The target is a TIR domain-containing protein from Cyanobacteriota. The site addressed here is a surface of helices and adjoining loops, where hydrophobic side chains lie among polar and charged ones.

Target sequence: MNNANVAGHRQSATDPTAQVFLAYAVEDGGHTPGDAIAGPGGAEVVEALRQLLTQAQITYRQCPYPWPADADPEALISRAAEACDNYVLVLSPYTLADVFCLQGLLFALSLNKRIVPVLIETISAHHLPEPLQTLETIDLRNRSLPLAQTDGGRHLLQTLHHAADYHDAHTQLLVRALQWERQQRHPDLLLQGDELAQYQRWLVQANGRSHHRPIQLQILYIAESARHRSSQGNAVALGMSWIKRWL

Starting minibinder, 64 residues: MKLKFFKFEENKKFIGAFSADDLEFYYDIVEDFADWNEEEGNEDLHEAFEEELEDVEKEIKKKR

Backbone model:
């Protein structure tokens, strides 16, 4: 796993999160399983996408094709979906038959992540799964210009910049909440101090949104952090219930 | 292609973080994908999503 870019707000080279996970079928990346067949012309578009993101200083990760021999693809794609602000799904006929892209899409949807479908090759509307039919697809099929100069490329960058701080917070909180859940909800992993206050304010902001809302685990994680802080403070002896008013 | 990637067991800890309502939402999405693959004639993927549905349903029952 390589961090191709490091954005300023993600200040560690070991940060497992990124603004974008770039999900594409192996055929579209120019790397086929084993050493069999090179994909069709999608590799040039995916490379142009990587260059667009790099030039815009947007951090990204992508499928590690060819898959390492000892890889656990289910775990890798699931963690990729957890760790991104935007699941950018490169749509081609190969994508719709690619188990990894579809599994990553399913998990990203379940986590209320922003899904950004980008079309690189024509697909009949009848061939899209229902969850994708309701999303605005960004058309990147114009190959007569550099991507940055196309309407699609500009639309993609505009989408990725929109509410970027909100989606960053969504991702950072999610990763922390999942770590807490996976480690048997150990109280040492709960939020404290200024960090707890920051995410409590973020949750107020999140309540005003219709899309990409917190999942129940994130809400529970904040609530448990607040309850634990109260039980440790001198205010516990006073029976204060300010946590209940906030929720 | 072998469709072993939906080994729900590897993700049990991850799925265990979801409420029953969240898992029912996930189930509906997977069911749509299973139906879509059946309509498209993608038998291996259809079977893989059907196996995922069984695993998710088992997890929902555990939480009720």
């Amino acid at each position: 796993m390589n961090n191709a870019n490091v954005a300023g707000h993600r200040q560690s080279a070991t940060d497992p999160t990124a603004q974008v996970f770039l999900a594409y079928a192996v055929e579209d990346g120019g790397h086929t399983p084993g050493d069999a067949i090179a994909g069709p012309g999608g590799a040039e578009v995916v490379e142009a996408l990587r260059q667009l993101l790099t030039q815009a200083q947007i951090t990204y990760r992508q499928c590690p094709y060819p898959w390492p021999a000892d890889a656990d693809p289910e775990a890798l794609i699931s963690r990729a979906a957890e760790a991104c602000d935007n699941y950018v799904l490169v749509l081609s006929p190969y994508t719709l038959a690619d188990v990894f892209c579809l599994q990553g899409l399913l998990f990203a949807l379940s986590l209320n992540k922003r899904i950004v479908p980008v079309l690189i090759e024509t697909i009949s509307a009848h061939h899209l799964p229902e969850p994708l039919q309701t999303l605005e697809t960004i058309d990147l099929r114009n190959r007569s210009l550099p991507l940055a100069q196309t309407d699609g490329g500009r639309h993609l960058l505009q989408t990725l910049h929109h509410a970027a701080d909100y989606h960053d917070a969504h991702t950072q909180l999610l990763v922390r909440a999942l770590q807490w859940e996976r480690q048997q909800r150990h109280p040492d992993l709960l939020l404290q101090g200024d960090e707890l206050a920051q995410y409590q304010r973020w949750l107020v902001q999140a309540n005003g949104r219709s899309h990409h809302r917190p999942i129940q685990l994130q809400i529970l994680y904040i609530a448990e952090s607040a309850r634990h802080r109260s039980s440790q403070g001198n205010a516990v002896a006073l029976g204060m219930s300010w946590i209940k008013r906030w929720l | 292609m072998k469709l072993k990637f939906f080994k729900f067991e590897e993700n049990k800890k991850f799925i265990g973080a979801f409420s029953a309502d969240d898992l029912e939402f996930y189930y509906d999405i997977v069911e749509d994908f299973a139906d879509w693959n059946e309509e498209e004639g993608n038998e291996d993927l259809h079977e893989a999503f059907e196996e995922e549905l069984e695993d998710v349903e088992k997890e929902i029952k555990k939480k009720r």

All structures and binding outcomes here were predicted by computation, and none was measured. Each trial made substitutions in the binder and was compared with the reference, the best design up to that point.

Trial 1, F25I/D32Y, ranked worse than the starting design. Both positions lay in the binder's second helix, where F25 had grazed target L109 and D32 had sat near the like charge of target E130. Removing an acid there might have eased repulsion, but the variant could not be placed reliably on the target, so the cause of the loss stayed unclear.

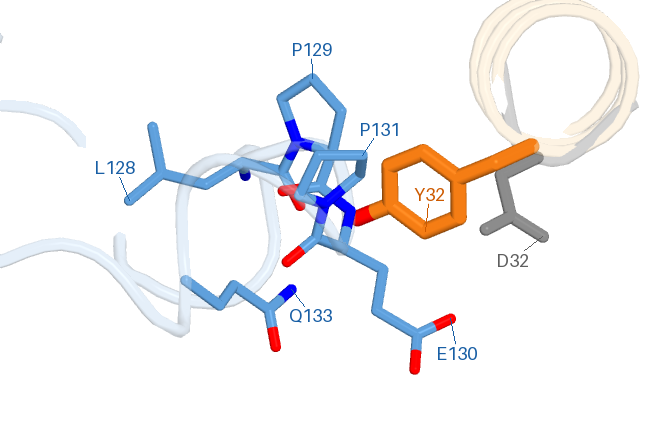
D32Y overlaid on the reference pose near target P129, E130 and P131, with the old side chain gray, the new one orange and target residues blue. In every panel, a dashed line is a polar contact in that particular model; the text counts only contacts that most of the models share.

Trial 2 combined E10Q with I29V and was disfavored by the calculation. E10, in the binder's first helix, had been close to the acidic target D72, while I29 in the second rested against target L106 and L109. Valine's shorter reach may have outweighed any benefit of neutralizing E10, though there was no dependable complex to inspect.

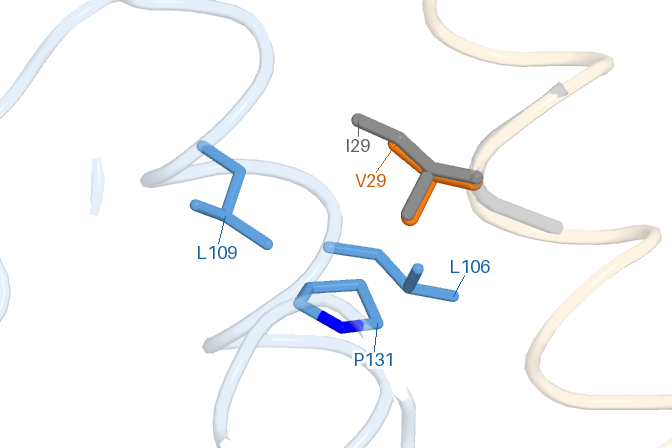
I29V overlaid on the reference pose beside target L106, L109 and P131.

With F8L/F33R in trial 3, predicted affinity decreased. The binder's loop residue F8 had only brushed target E74, whereas F33 in the second helix nestled among target L102, L105, L106, P129 and P131. No convincing binding mode emerged. Burying a charge in such oily surroundings is costly, which made arginine the likelier cause.

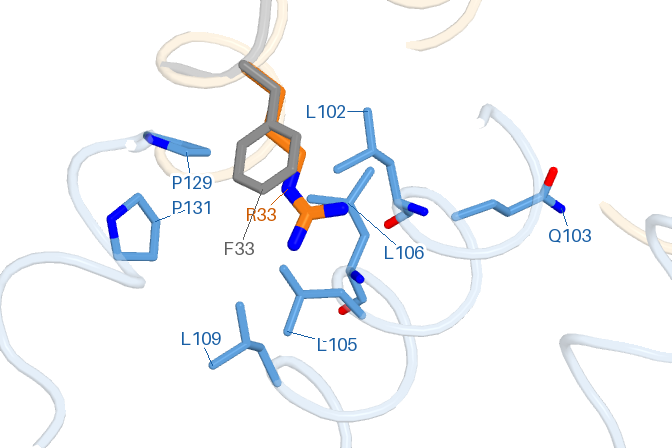
F33R overlaid on the reference pose among target L102, L105, L106, P129 and P131.

Trial 4, E10A/F33Y, also ranked lower. Alanine removed the acid near target D72, and tyrosine added a hydroxyl to the ring in the target's leucine and proline pocket. That hydroxyl may have lacked a hydrogen-bond partner, but with two changes and an uncertain placement, this remained an inference.

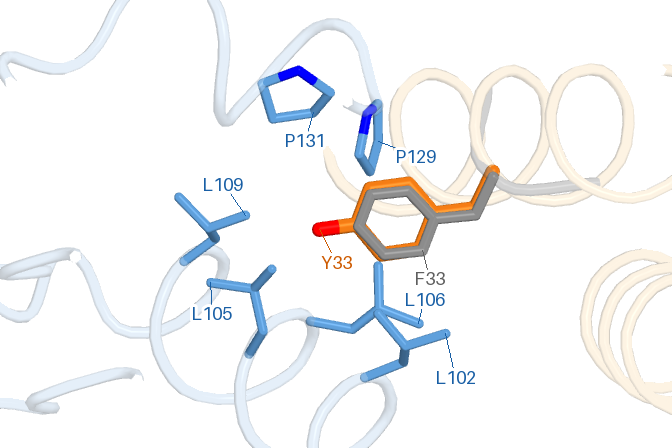
F33Y overlaid on the reference pose among target L102, L105, L106 and P131.

In trial 5, the single substitution D22Y was expected to reduce affinity. D22, early in the binder's second helix, had made only glancing contact with target Q216, yet the variant found no well-defined position on the target. So light a contact did little to explain the result; perhaps the ring was too bulky.

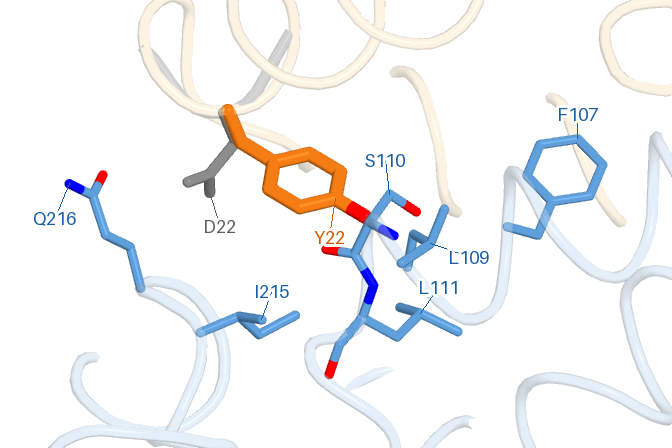
D22Y overlaid on the reference pose near target S110, I215 and Q216.

Trial 6 introduced F6M/F49V, which ranked worse. F6 in the binder's opening loop had leaned on target V99 and Q103, and F49 in the third helix on target L102. Giving up both rings plausibly removed too much hydrophobic surface, although the new complex was too uncertain to show it.

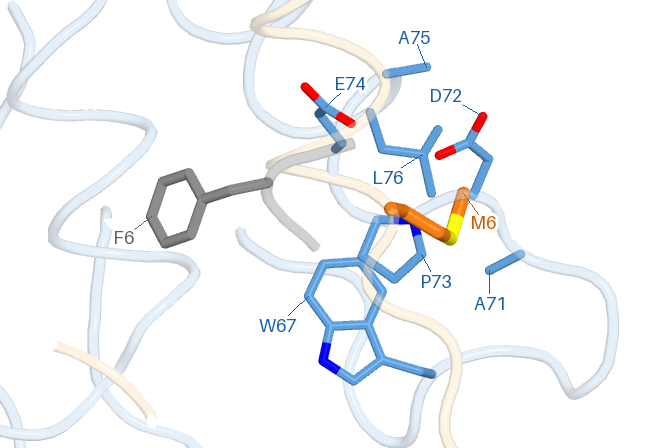
F6M overlaid on the reference pose, with target W67, P73 and E74.

Trial 7, F5G/N37Y, ranked far better. N37 in the binder's second helix had scarcely reached target L96. Tyrosine lay against both L96 and L102 and hydrogen-bonded to the L96 backbone, making use of its ring and its hydroxyl alike. In the opening loop, glycine gave up the contacts of F5 with target P73 and F100, while binder L3 gained one with target V99. Farther away, binder D32 no longer sat in close charge opposition to target E130.

The tyrosine offered an attractive explanation, but a more flexible loop may also have helped, and neither change was tested alone. Both were carried into the new reference.

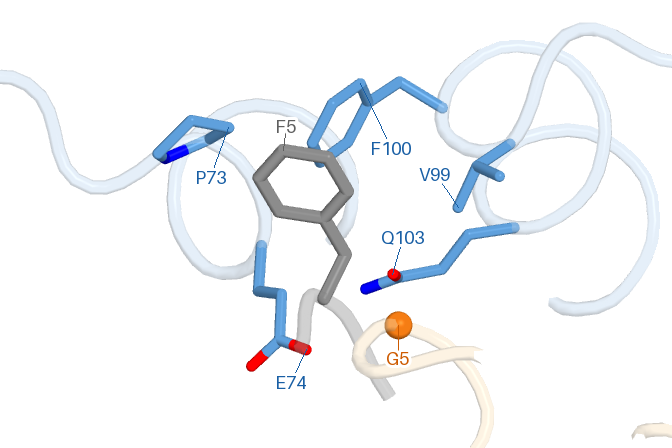
F5G beside target P73, E74, V99, F100 and Q103.

Predicted affinity decreased sharply with W36M in trial 8. This second-helix tryptophan had covered target L96, L128 and P129 and formed a hydrogen bond to the backbone of target H127. Methionine merely skimmed target L96 and L102, and the binder shifted. Hydrophobicity alone seemed insufficient here, since methionine has neither a flat ring nor a side-chain NH to donate.

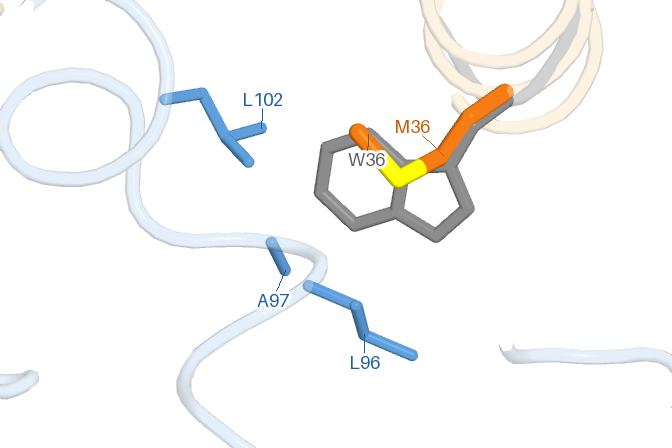
W36M near target L96, A97 and L102, with the old binder overlaid on the new pose.

Trial 9, G5R/L45S, left the ranking about the same, and the reference was kept. Arginine in the opening loop only grazed target V99, much as glycine had grazed target E74. In the third helix, serine lost the contact L45 had made with target A97. That contact appeared dispensable, unless gains elsewhere, such as binder S19 meeting target Q216, made up for it.

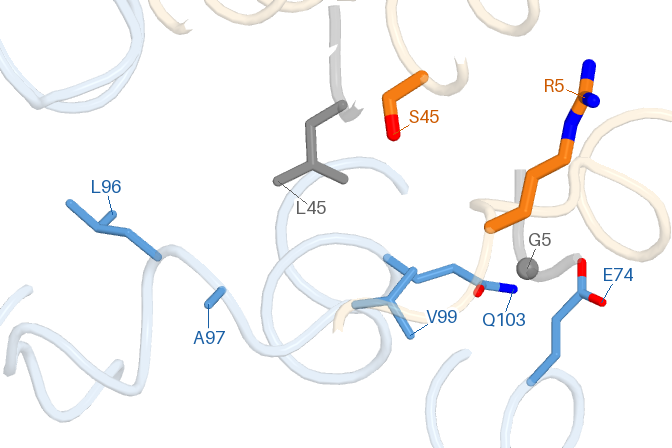
L45S and G5R with target E74, A97 and V99.

In trial 10, E10Y/W36V was strongly disfavored by the calculation. Tyrosine replaced an acid near target E74 and reached target F107, a seemingly reasonable exchange. Valine touched target H127 and P129 but could not reproduce the tryptophan's hydrogen bond, and binder E39 lost its own bond to H127. Given the W36M result, position 36 was the likelier source of the drop.

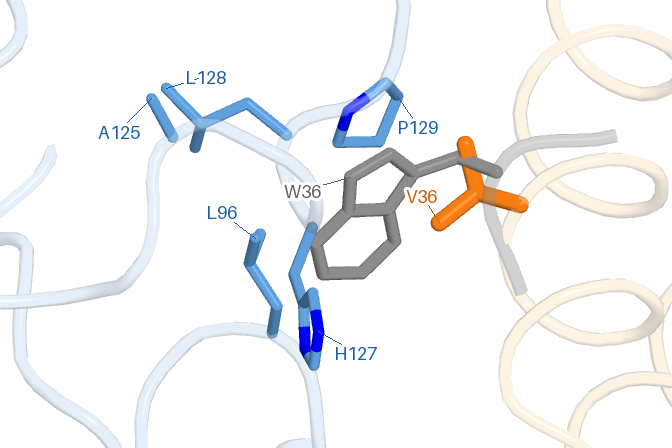
W36V beside target L96, H127, L128 and P129.

Trial 11 paired F14Q with Y37I and ranked lower. In the first helix, position 14 traded contacts with target A75 and S78 for one with target F107. Isoleucine at 37 made no lasting contact, forfeiting both the packing against target L96 and L102 and the backbone hydrogen bond. This fitted a useful role for Y37, though the polar glutamine may have shared the cost.

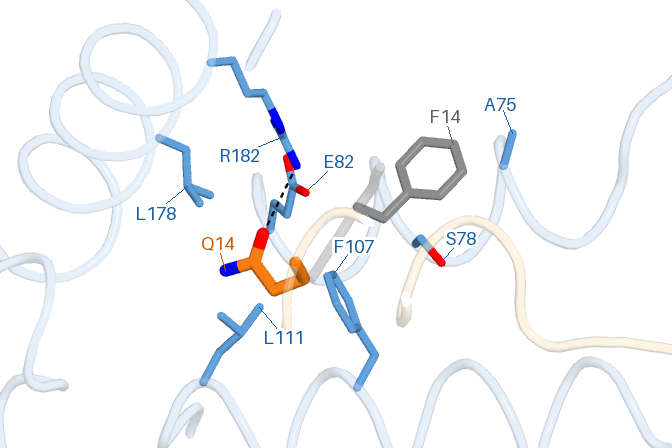
F14Q among target A75, S78, F107 and L111.

Trial 12, F25L/D32Y, was expected to reduce affinity substantially. Binder F25 had rested on target S110, whereas leucine only brushed target L109, P131 and T134. Position 32 moved from target E130 and P131 to P129, and the whole binder shifted, separating its D22 from target Q216. As in trial 1, D32Y came with the loss of the F25 ring, so their effects could not be separated.

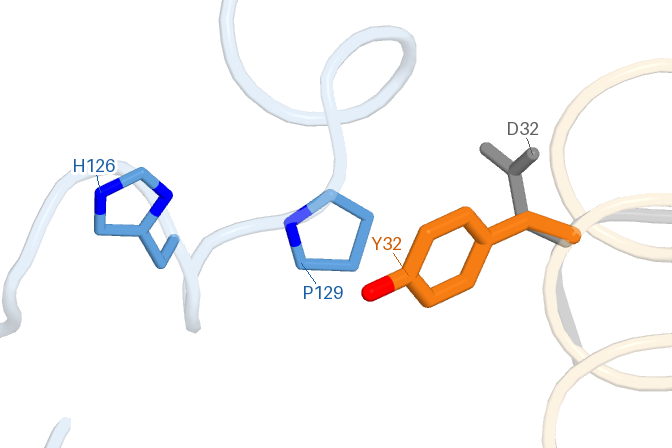
D32Y near target H126 and P129, with the old binder overlaid on the new pose.

F8S, alone in trial 13, ranked higher and was carried forward. In the reference, this loop phenylalanine had no consistent partner on the target, while serine settled against target E74. Binder G5 also gained a backbone hydrogen bond to target Q103, and binder F14 met target L111. A small polar residue may have suited the acidic neighbor and let the loop lie closer.

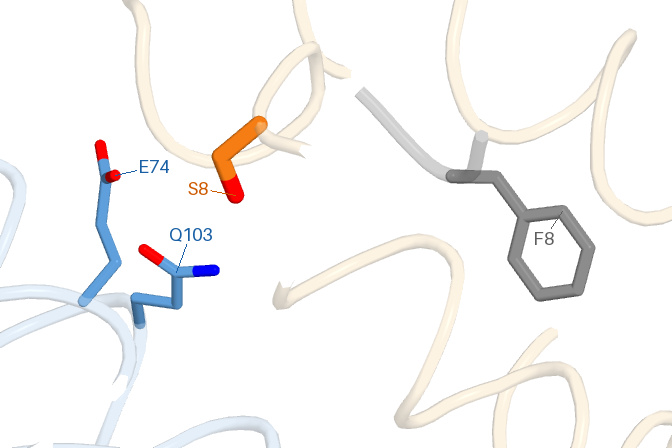
F8S near target E74 and Q103, with the old binder overlaid on the new pose.

With S19T/F49L in trial 14, predicted affinity increased, and the pair joined the reference. S19, in the loop between the binder's first two helices, had hardly touched target Q216; threonine, with its extra methyl group, engaged both Q216 and L217. Leucine at 49 retained little of the phenylalanine's contact with target L106, but binder F6 gained contacts with target L102 and Q103. Either the snugger loop or this repacking could have supplied the benefit.

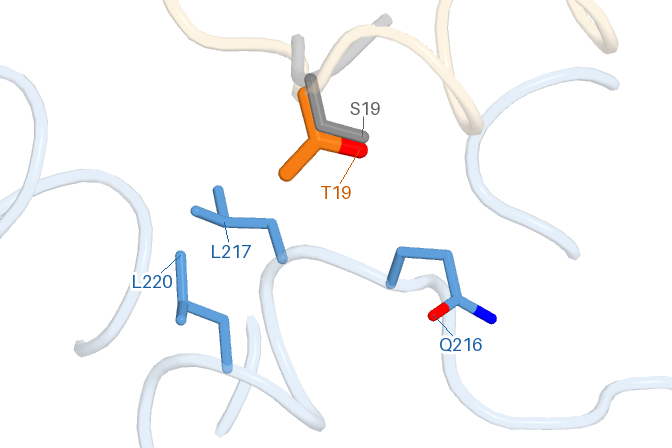
S19T beside target Q216, L217 and L220.

Trial 15, L3K/F14M, ranked about level with the reference and was not retained. Lysine in the opening loop abandoned the leucine's contacts with target P73 and F100. Methionine kept the hydrophobic partners of F14, target F107 and L111, suggesting that a ring was not essential there. A new salt bridge between binder E10 and target R79 may have offset any losses.

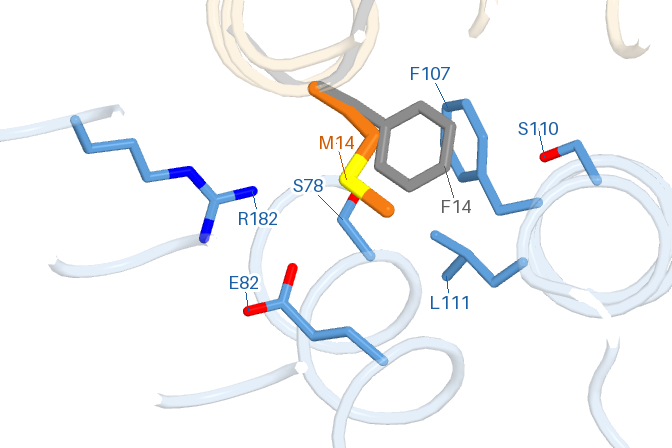
F14M beside target E82, F107 and L111.

Trial 16 tested L3H/L45K, which ranked far worse. Binder L3 had lain against target P73 and F100, and binder L45 against target A97 and L102, but the variant yielded no trustworthy complex. Earlier pairs had tolerated lysine at 3 and serine at 45, so simply losing either leucine was a weak explanation. A charge beside the hydrophobic patch at 45 was a plausible one, though histidine could not be excluded.

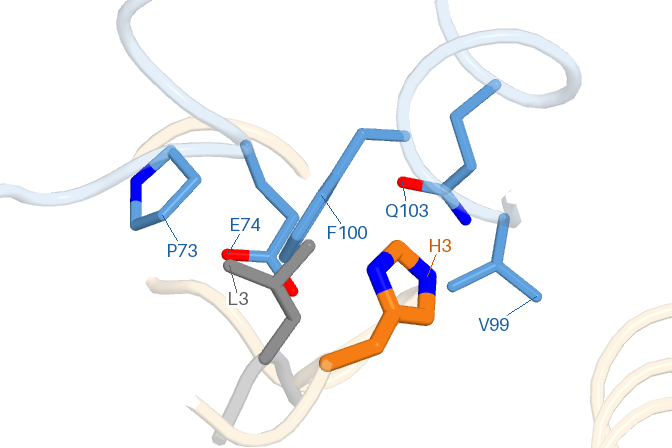
L3H overlaid on the reference pose near target P73, V99 and F100.

In trial 17, L3K by itself left predicted affinity essentially unchanged, so the reference stood. Here lysine kept contact with target F100, presumably through the hydrocarbon part of its side chain, but let go of target P73. Binder G5 gained a backbone hydrogen bond to target E74, while binder E10 lost its bond to target S78.

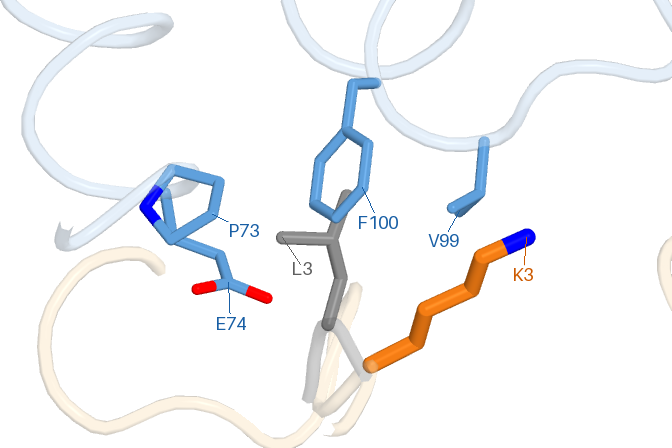
L3K beside target P73, E74 and F100.

Trial 18, K13Q/W36H, was neither favored nor disfavored by the calculation and was not adopted. Position 13 in the first helix stayed peripheral, grazing target R182 before and after. Histidine at 36 lay against target H127, L128 and P129 and preserved the hydrogen bond to the H127 backbone. Like tryptophan, it offers a flat ring with an NH donor, which probably explained why it was tolerated when the methionine and valine variants were not.

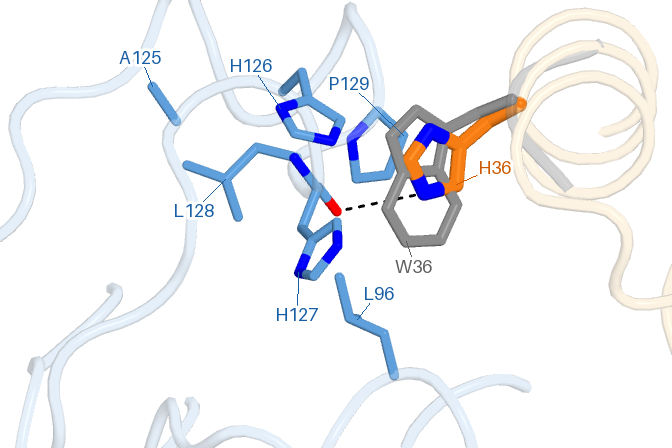
W36H beside target H127, L128 and P129.

The best design overall came from trial 14. It carried F5G/F8S/S19T/N37Y/F49L and ranked far better than the start, with a confidently predicted interface.

Final sequence: MKLKGFKSEENKKFIGAFTADDLEFYYDIVEDFADWYEEEGNEDLHEALEEELEDVEKEIKKKR

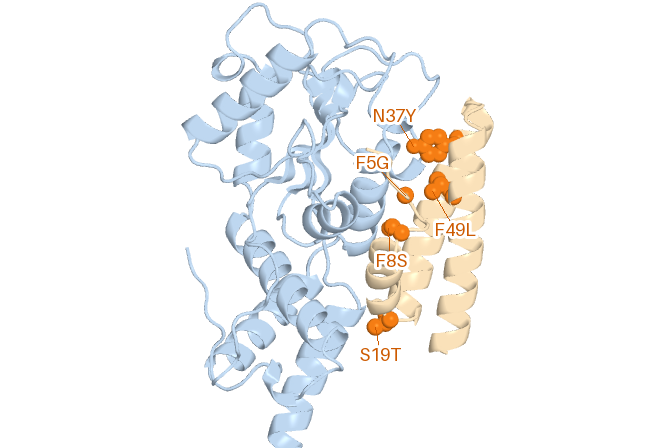
The whole final complex, with the target pale blue, the binder pale orange and side chains that differ from the start as orange spheres.

Against this target, the predictions favored a binder whose second helix laid aromatic side chains along the leucine-rich surface. Position 33 was best left as phenylalanine, enclosed by target leucines and prolines. Position 36 suited a hydrogen-bonding ring, tryptophan or histidine, directed at the backbone of target H127, while tyrosine at 37 combined packing with a bond to the backbone of target L96. In the first helix, phenylalanine or methionine at 14 covered target F107 and L111.

Around that center, the calculation favored smaller residues: serine at 8 beside target E74, aspartate at 22 bonding to the backbone of target Q216 and L217, and, as members of pairs, glycine at 5 and threonine at 19. It argued most directly against methionine at 36 and tyrosine at 22. On the weaker evidence of paired substitutions, it also favored avoiding valine at 36, arginine or tyrosine at 33, lysine at 45, and the loss of the F25 ring together with D32Y.